# Covering a β-sheet and its bordering loop with a helical minibinder

An exposed β-sheet edged by a polar loop poses a mixed chemical problem. A binder has to shield nonpolar side chains from water while accommodating the charges and backbone groups beside them. Here that surface belonged to a bacterial stress-response A/B barrel domain-containing protein, and the binder was a 67-residue design with two helices.

Target sequence: MISHMVLLKCRNDVPEQQLTAMFDALAALVNKIPGLESYCGGENNSPEGIARGYTHAFYMQFADAQSRDNYLPHPDHEVVKKLIAAVLEDCNEPVLVIDF

Starting binder: SLDGLSPKERARAEQLMRMIPQLEQMIEDYHAKVAAVGEDDPEARRMKAQLTRLAEQFMPLWMGANQ

The two are predicted to dock like this:
Amino acid sequence: MISHMVLLKCRNDVPEQQLTAMFDALAALVNKIPGLESYCGGENNSPEGIARGYTHAFYMQFADAQSRDNYLPHPDHEVVKKLIAAVLEDCNEPVLVIDF
Amino acid sequence: SLDGLSPKERARAEQLMRMIPQLEQMIEDYHAKVAAVGEDDPEARRMKAQLTRLAEQFMPLWMGANQ
């Protein structure tokens, strides 16, 4: 099993429905990508500053390393990557990826 | 700032503040262990299992599922 945790610095001017659409698209990948076994994600519901500027996160689990490697270039993932890119703050390291 | 938080909100914020550096350290230790002995080593597997449990606890707190 491979864990993939992603923390995001999203701009505060993004409409809520755009962020919801992004997270819905991420959740839908469970049904589209072989070997993606679980997903959760959402906004940090804590006071500002505690998360080192990261405002949103998601967490995925893959059956094995091959499944995670196949996910990275998968066409449905590429579509979602564009949704993520559209909401990111223009800053240093707006995406933090933690794989284990 | 934690000022102005209810006791419940403060406890959650304090737990998250403890968990972030804990996750970062455990991930660093895990990767070092894997580099030294491989991912199939029994200790590396135990460290990964512990990381996975911590990550699964972290996400509900992050999203405030237990508000």
């Amino acid at each position: 099993m491979i864990s993939h945790m992603v923390l995001l610095k999203c701009r505060n001017d993004v409409p809520e429905q755009q962020l919801t659409a992004m997270f819905d698209a991420l959740a839908a990948l469970v049904n589209k990508i072989p070997g993606l076994e679980s997903y959760c994600g959402g906004e940090n519901n804590s006071p500002e500053g505690i998360a080192r500027g990261y405002t949103h996160a998601f967490y995925m689990q893959f059956a094995d390393a091959q499944s995670r490697d196949n996910y990275l270039p998968h066409p449905d993932h590429e579509v979602v990557k564009k949704l993520i890119a559209a909401v990111l703050e223009d800053c240093n390291e707006p995406v933090l990826v933690i794989d284990f | 700032s934690l000022d102005g938080l209810s006791p419940k909100e403060r406890a959650r914020a304090e737990q998250l503040m403890r968990m972030i550096p804990q996750l970062e350290q455990m991930i660093e230790d895990y990767h070092a262990k894997v580099a030294a002995v491989g991912e199939d080593d029994p200790e590396a597997r135990r460290m990964k299992a512990q990381l996975t449990r911590l990550a699964e606890q972290f996400m509900p707190l992050w999203m405030g599922a237990n508000q």

All structures and binding changes described here were predicted by computation, and none was observed experimentally. Each mutant was built on the running best and compared with it, and substitutions always refer to the binder.

## L51Y/W62L

Both positions lay on the binder's second helix. Leu51 rested against target Phe100. Trp62 sat among target Leu7, Asn44, Ala51, Tyr54, His56 and Ala57, and hydrogen-bonded to the backbones of Gly42 and Asn45.

The pair was predicted to impair binding severely and was discarded. No reliable binding mode emerged. Leucine may have underfilled the tryptophan site, but the tyrosine could also have been responsible.

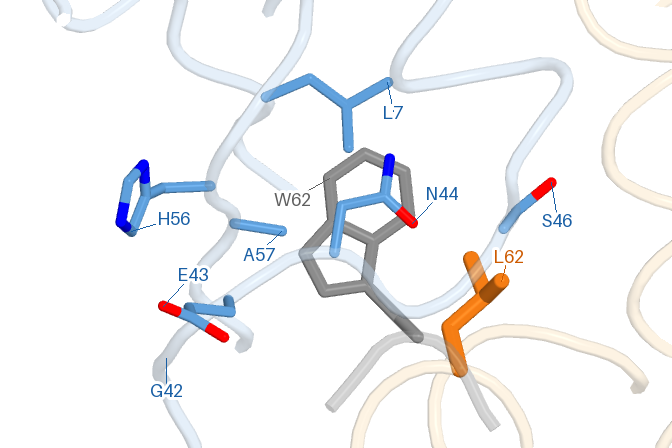
W62L beside target Leu7, Gly42, Asn44, His56 and Ala57, with the old side chain gray, the new one orange and target residues blue. In every panel, a dashed line is a polar contact in that particular model; some don't hold up in repeat predictions, and the text doesn't count them.

## A13F/W62N

Binder Ala13, on the first helix, only grazed target Pro47 and Ile50, while binder Trp62 was lodged between the sheet and the loop.

Predicted affinity decreased sharply, and the mutant could not be placed with confidence. A small polar amide seemed a poor replacement for an indole, although its effect was not separated from that of the phenylalanine.

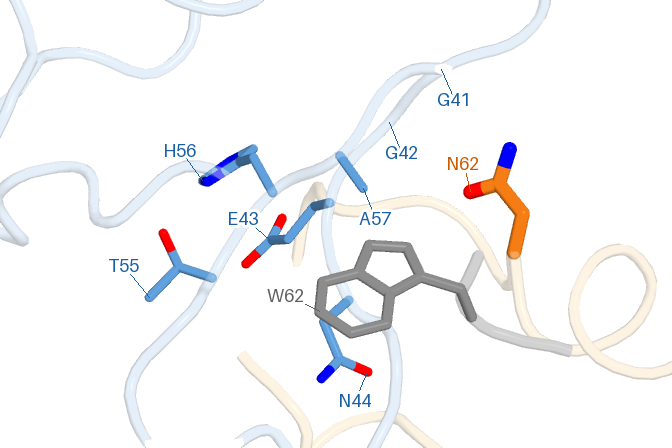
W62N laid onto the earlier design's pose, near target Gly42, Asn44, His56 and Ala57.

## A13Y

Binder Ala13 was now changed alone, at its glancing contact with target Pro47 and Ile50.

Tyrosine was predicted to be tolerated, and the starting design remained the running best. The ring lay against target Ile50, suggesting that this edge had room for bulk but offered little reward for it.

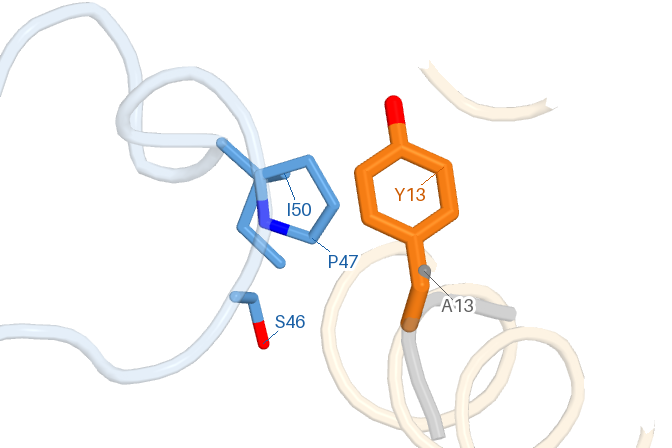
A13Y beside target Ser46, Pro47 and Ile50.

## M17E

Met17, on the binder's first helix, leaned on target Ile50.

Glutamate was predicted to improve binding, and this mutant became the running best. Glu17 hardly reached Ile50, but binder Leu2 and Ala13 now met that residue, and binder Ile20 replaced Trp62 against target Leu7. The hydrogen bond from binder Glu56 to target Gln61 disappeared. An acid may have suited the loop carrying target Arg52, although no new salt bridge appeared.

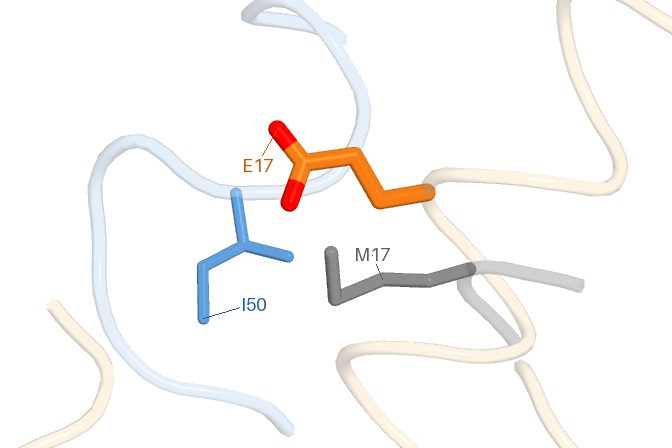
M17E beside target Ile50.

## L23D/I27V/K48I/E56I

Binder Leu23 and Ile27 covered target Ile98, with Ile27 also reaching Phe100. Binder Lys48 touched that phenylalanine and hydrogen-bonded to the backbone of target Met1, while binder Glu56 skimmed target Tyr59 and Gln61.

The combination was predicted to be highly damaging and gave no dependable pose. The cost of burying aspartate against a nonpolar strand was one plausible cause, but no substitution was isolated.

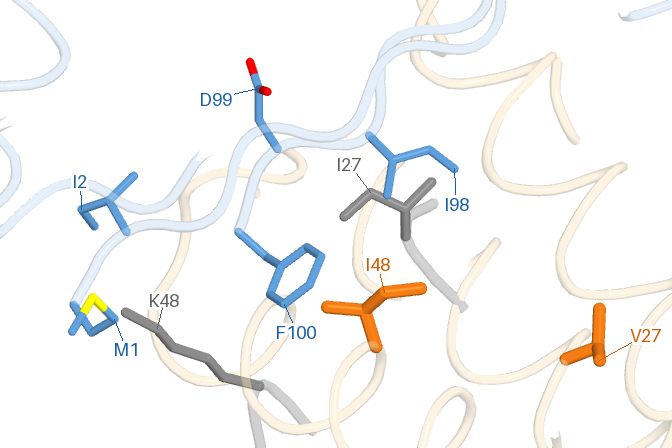
I27V and K48I laid onto the earlier design's pose, near target Met1, Ile98, Asp99 and Phe100.

## L16H

Leu16, on the binder's first helix, made only faint contact with target Asn44 and Ser46.

Histidine was predicted to diminish binding and was not kept. It found no stable partner, and binder Arg12 lost its hydrogen bond to the target Asn45 backbone. Binder Leu23 and Glu24 also left target Ile98 and Leu96, respectively, so the leucine probably helped to seat the helix.

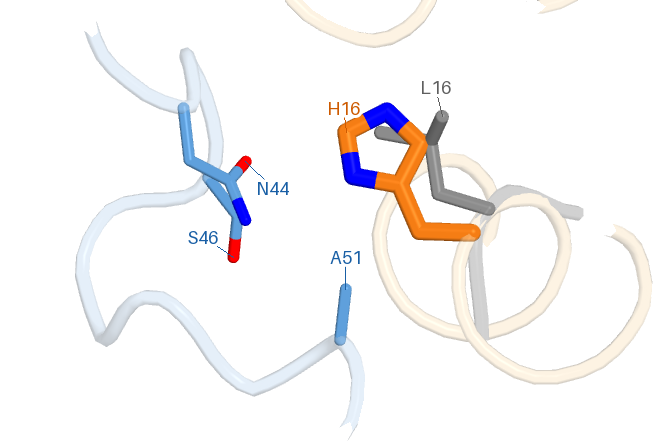
L16H beside target Asn44, Ser46 and Ala51.

## W62R

In the running best, binder Trp62 retained its hydrogen bonds and was surrounded by target Glu43, Asn44, Ala51 and the stretch from Tyr54 to Ala57.

With arginine, predicted affinity decreased greatly, and no trustworthy complex was obtained. This single substitution showed that the position mattered in itself. A flexible, charged side chain presumably could not reproduce the ring's packing or repay the cost of shedding water.

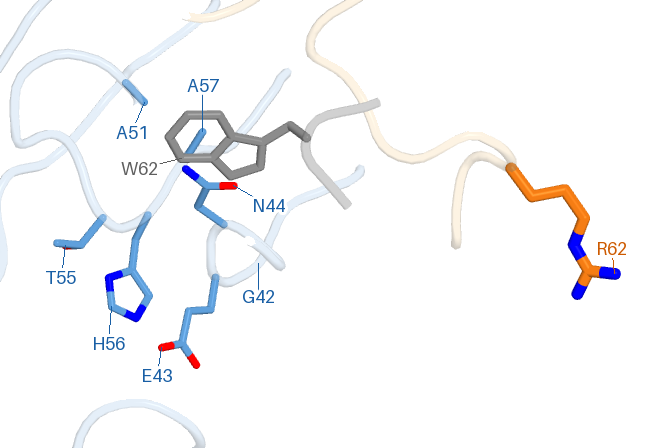
W62R laid onto the earlier design's pose, among target Gly42, Asn44, Ala51, His56 and Ala57.

## M63W

Met63, at the end of the binder's second helix, lay over target Gly41 and Gly42.

The mutant underperformed in silico and was dropped. Trp63 added contact with target Cys40 and a backbone hydrogen bond to Asn45, but binder Met59 lost target Cys40, Ala57 and Phe58. The larger ring apparently gained its contacts at a neighbour's expense.

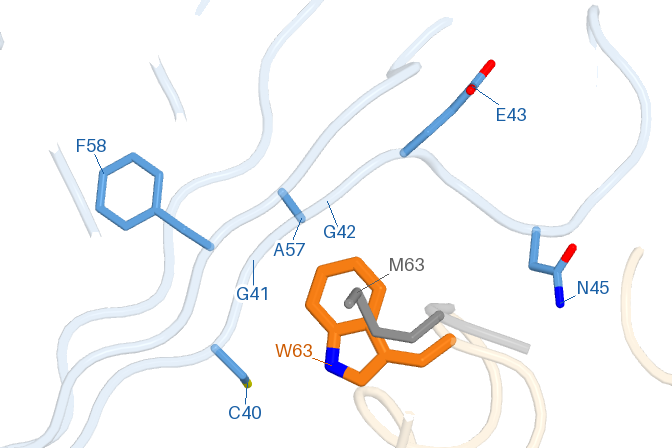
M63W beside target Cys40, Gly41, Gly42 and Asn45.

## P21D

Pro21 sat within the binder's first helix, just brushing target Arg52.

Aspartate was predicted to boost binding and was carried forward. It formed a salt bridge with Arg52 while the other contacts held. Charge pairing was the simplest explanation, though removing a proline from the helix may also have helped.

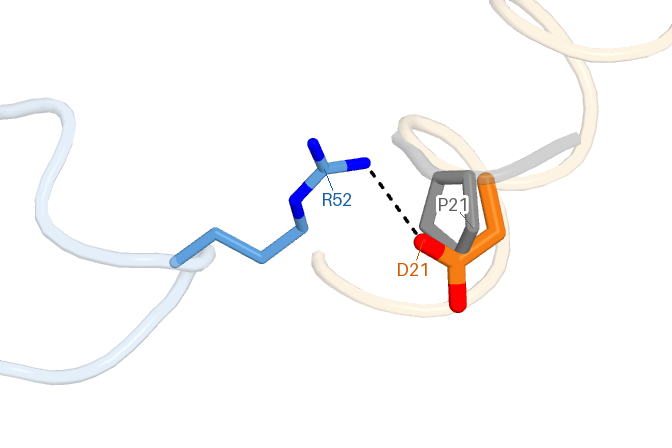
P21D beside target Arg52.

## Q15R/I27A

On the binder's first helix, Gln15 had no lasting contact with the target, whereas Ile27 rested on target Ile98 and Phe100.

The pair was predicted to be advantageous and gave the new running best. Arg15 remained unengaged, and Ala27 only skimmed target Ile98 and Asp99. Binder Leu23 gained target Met5, binder Trp62 replaced binder Phe58 against target Leu7, and binder Glu24 left target Leu96. A smaller residue at position 27 may have let the helices settle differently, but an effect of the arginine could not be excluded.

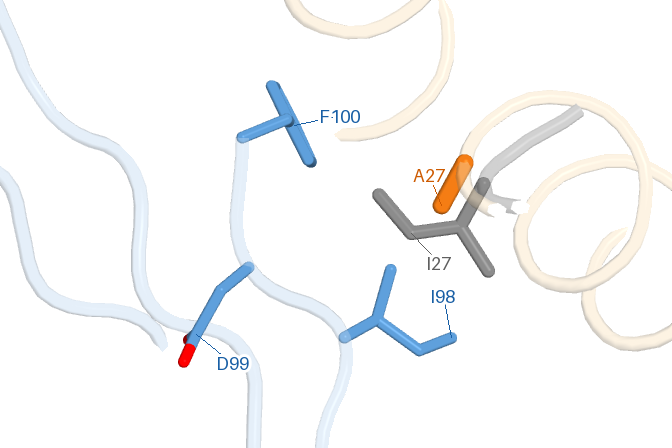
I27A beside target Ile98, Asp99 and Phe100.

## A13V

Binder Ala13 by now sat against target Ile50.

Valine left predicted affinity essentially unchanged and was not adopted here. It touched target Gly49 instead, and binder Glu24 regained target Leu96, in what looked like an even exchange.

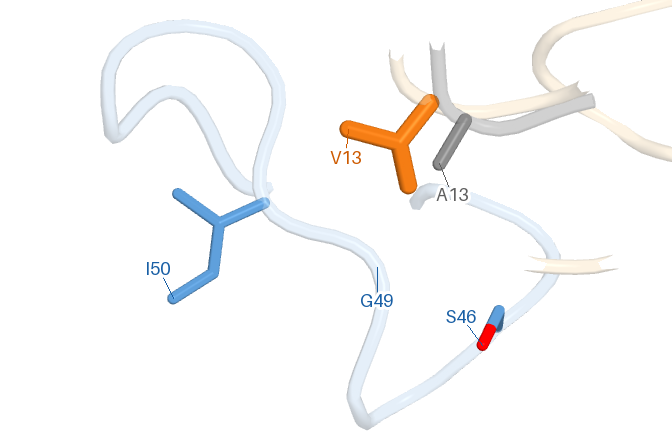
A13V beside target Ser46, Gly49 and Ile50.

## W62F

Binder Trp62 filled its site between target Leu7, the loop and Ala57, donating a side-chain hydrogen bond to the target Gly42 backbone.

Phenylalanine was predicted to be tolerated, without displacing the running best. It lost the Gly42 bond but preserved most of the packing and the main-chain bond to target Asn45, while binder Phe58 took over target Leu7. An aromatic ring therefore seemed more important than the indole's hydrogen bond.

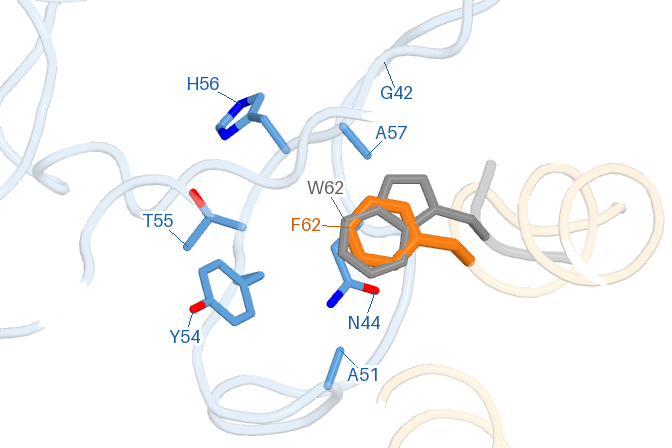
W62F among target Gly42, Asn44, Tyr54, His56 and Ala57.

## E24F/M59W

Binder Glu24 formed a salt bridge with target Arg52. From the second helix, binder Met59 reached across target Met5, Cys40, Ala57, Phe58 and Tyr59.

This mutant was predicted to impair binding strongly. Phe24 traded the salt bridge for target Leu96 and Ile98. Trp59 kept the methionine's partners, but binder Ala55 and Met63 lost target Tyr59 and Cys40, respectively. The indole may have propped the helix off the sheet, though the two substitutions were not tested apart.

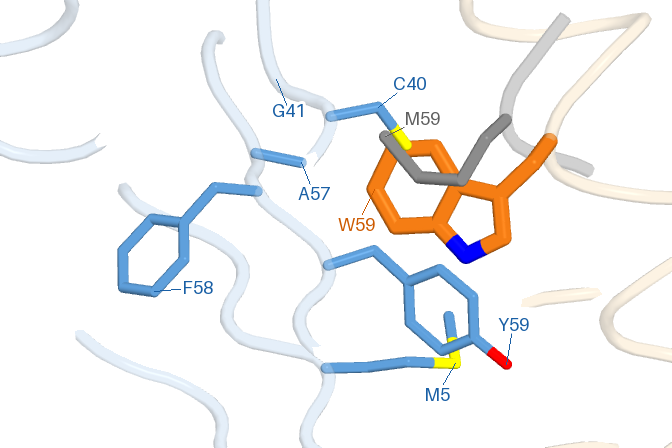
M59W against target Met5, Cys40, Ala57, Phe58 and Tyr59.

## I20W/M59L

Binder Ile20 contacted target Leu7, Ala51 and Arg52 from the first helix, while binder Met59 spanned the sheet.

The mutant underperformed by a wide margin in silico. Trp20 spread onto target Ile50, Tyr54 and Leu96, but Leu59 retained only target Met5 and Tyr59, and binder Trp62 lost target Leu7 and its bond to Gly42. Crowding at position 20, leucine's shorter reach, or both could have accounted for this.

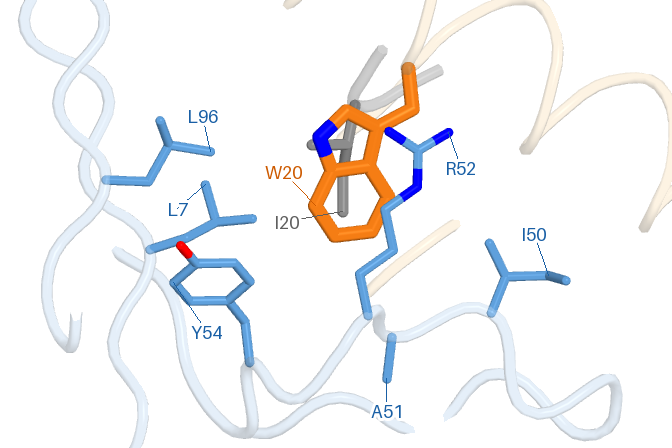
I20W among target Leu7, Ile50, Ala51, Arg52, Tyr54 and Leu96.

## G64N

Binder Gly64, in the loop after the second helix, lay at the fringe of target Asn45.

Asparagine was predicted to be neutral and was not retained. It made no persistent contact. Binder Asn66 gained contact with target Asn45, perhaps offsetting the loss of the hydrogen bonds that binder Arg12 and Trp62 had made to that residue.

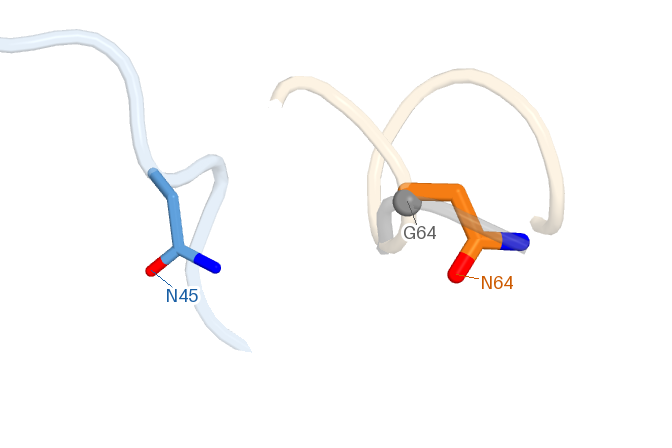
G64N beside target Asn45.

## A13V/E24L/P60A/W62F

Binder Ala13 touched target Ile50, and binder Glu24 paired with target Arg52. On the binder's second helix, Pro60 had no regular target partner and Trp62 occupied its usual site.

This mutant outperformed the running best in silico and replaced it. Leu24 covered target Leu96 and Ile98, Val13 met target Gly49, and Phe62 kept most of the aromatic contacts. Binder Arg12 switched its hydrogen bonding from target Asn45 to Asn44 and Gly49.

Since A13V and W62F had each been neutral alone, the gain plausibly came from leucine's nonpolar packing, removal of a helical proline, or the substitutions acting together. Binder Asp21 still paired with target Arg52, which probably made Glu24 dispensable.

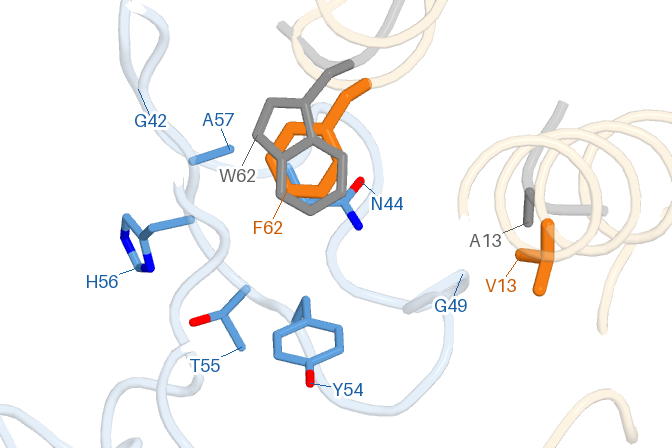
W62F and A13V with target Gly42, Asn44, Gly49, Tyr54, His56 and Ala57.

## L5M/K48L/L51P/F62L

Leu5, in the binder's opening loop, touched target Glu48 and Gly49. Binder Lys48 and Leu51 met target Phe100, with the lysine also bonding to the target Met1 backbone. Binder Phe62 contacted target Glu43, Asn44 and Tyr54 through Ala57.

Predicted affinity decreased, and the set was rejected. Leu62 packed against only target Asn44 and Ala57, Met5 of the binder lost target Gly49, and Leu48 could not make the Met1 bond. Pro51 still touched target Phe100 but may have strained its helix. Any of these changes could have contributed.

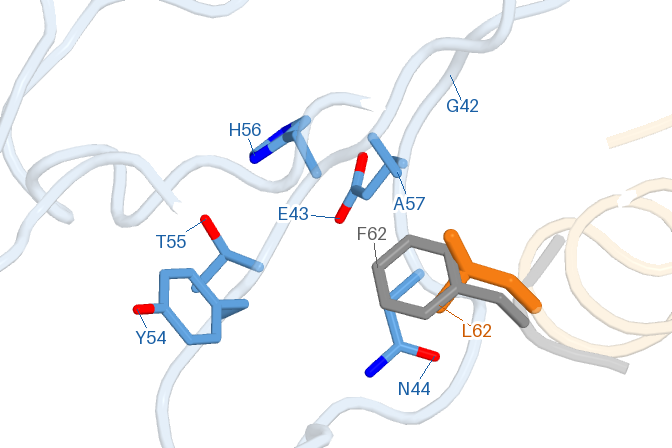
F62L among target Glu43, Asn44, Tyr54, Thr55, His56 and Ala57.

## L51V

Binder Leu51 was one of the side chains gathered around target Phe100.

Valine was predicted to be tolerated, and the running best stood. It still reached the ring, although binder Lys48 no longer did, so a smaller nonpolar residue appeared sufficient.

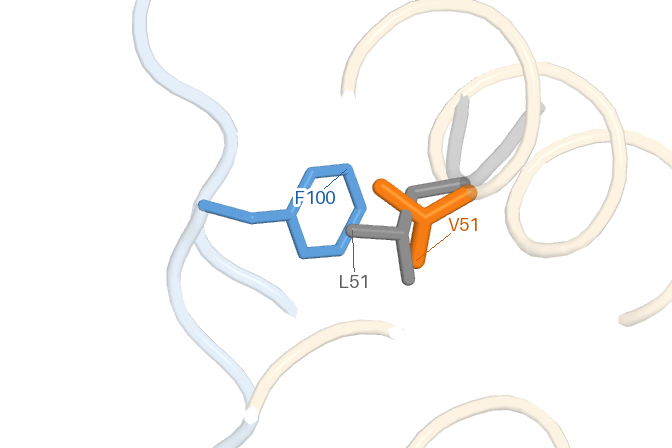
L51V beside target Phe100.

## L5D

Binder Leu5 lay along target Glu48 and Gly49 at the rim of the interface.

Predicted binding was about the same with aspartate, which was not kept. Asp5 scarcely touched target Glu48, and binder Arg12 lost its bond to target Gly49. These peripheral contacts seemed to contribute little.

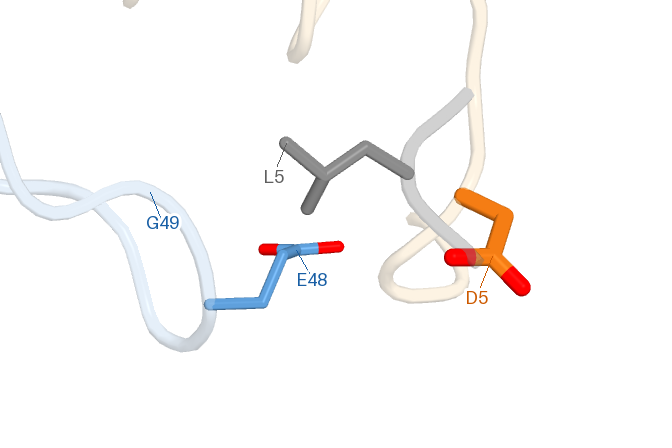
L5D beside target Glu48 and Gly49.

## A13V/Q15R/M17E/P21D/E24L/I27A/P60A/W62F

The best design overall carried these accumulated substitutions. It was predicted to bind far better than the starting design, and its interface was modelled with confidence.

Final binder: SLDGLSPKERARVERLERMIDQLLQMAEDYHAKVAAVGEDDPEARRMKAQLTRLAEQFMALFMGANQ

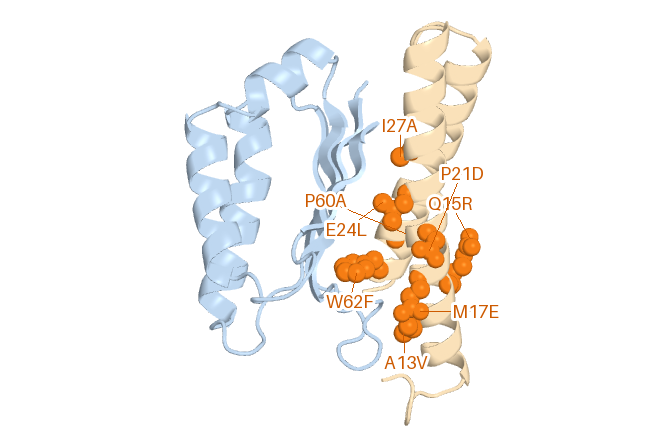
The final complex, with the target pale blue, the binder pale orange and side chains that differ from the start as orange spheres.

## What this target wants from a binder

The predictions favored an aromatic anchor at binder position 62, where tryptophan and phenylalanine served about equally. Arginine was highly damaging in the model, and leucine and asparagine appeared only in combinations that lost ground. Nearby, the preferred designs kept methionine at position 59 across the sheet and at 63 over target Gly41 and Gly42.

Along the first helix, the predictions favored moderate aliphatic side chains at positions 16, 20, 23 and 24, facing target Ala51, Leu7, Met5, Leu96 and Ile98, with a small residue at 27. Much of that evidence came from combined substitutions. The clearest individual gains came from acids at positions 17 and 21, near target Arg52. Positions 5, 13 and 64 were permissive, and 51 accepted valine as well as leucine.

The predictions argued against histidine at 16 and tryptophan at 63 and, less directly, against charge at 23, tryptophan at 20 or 59, and leucine at 59. Extra contacts from a bulky ring were a poor guide to predicted affinity when neighbouring residues lost theirs.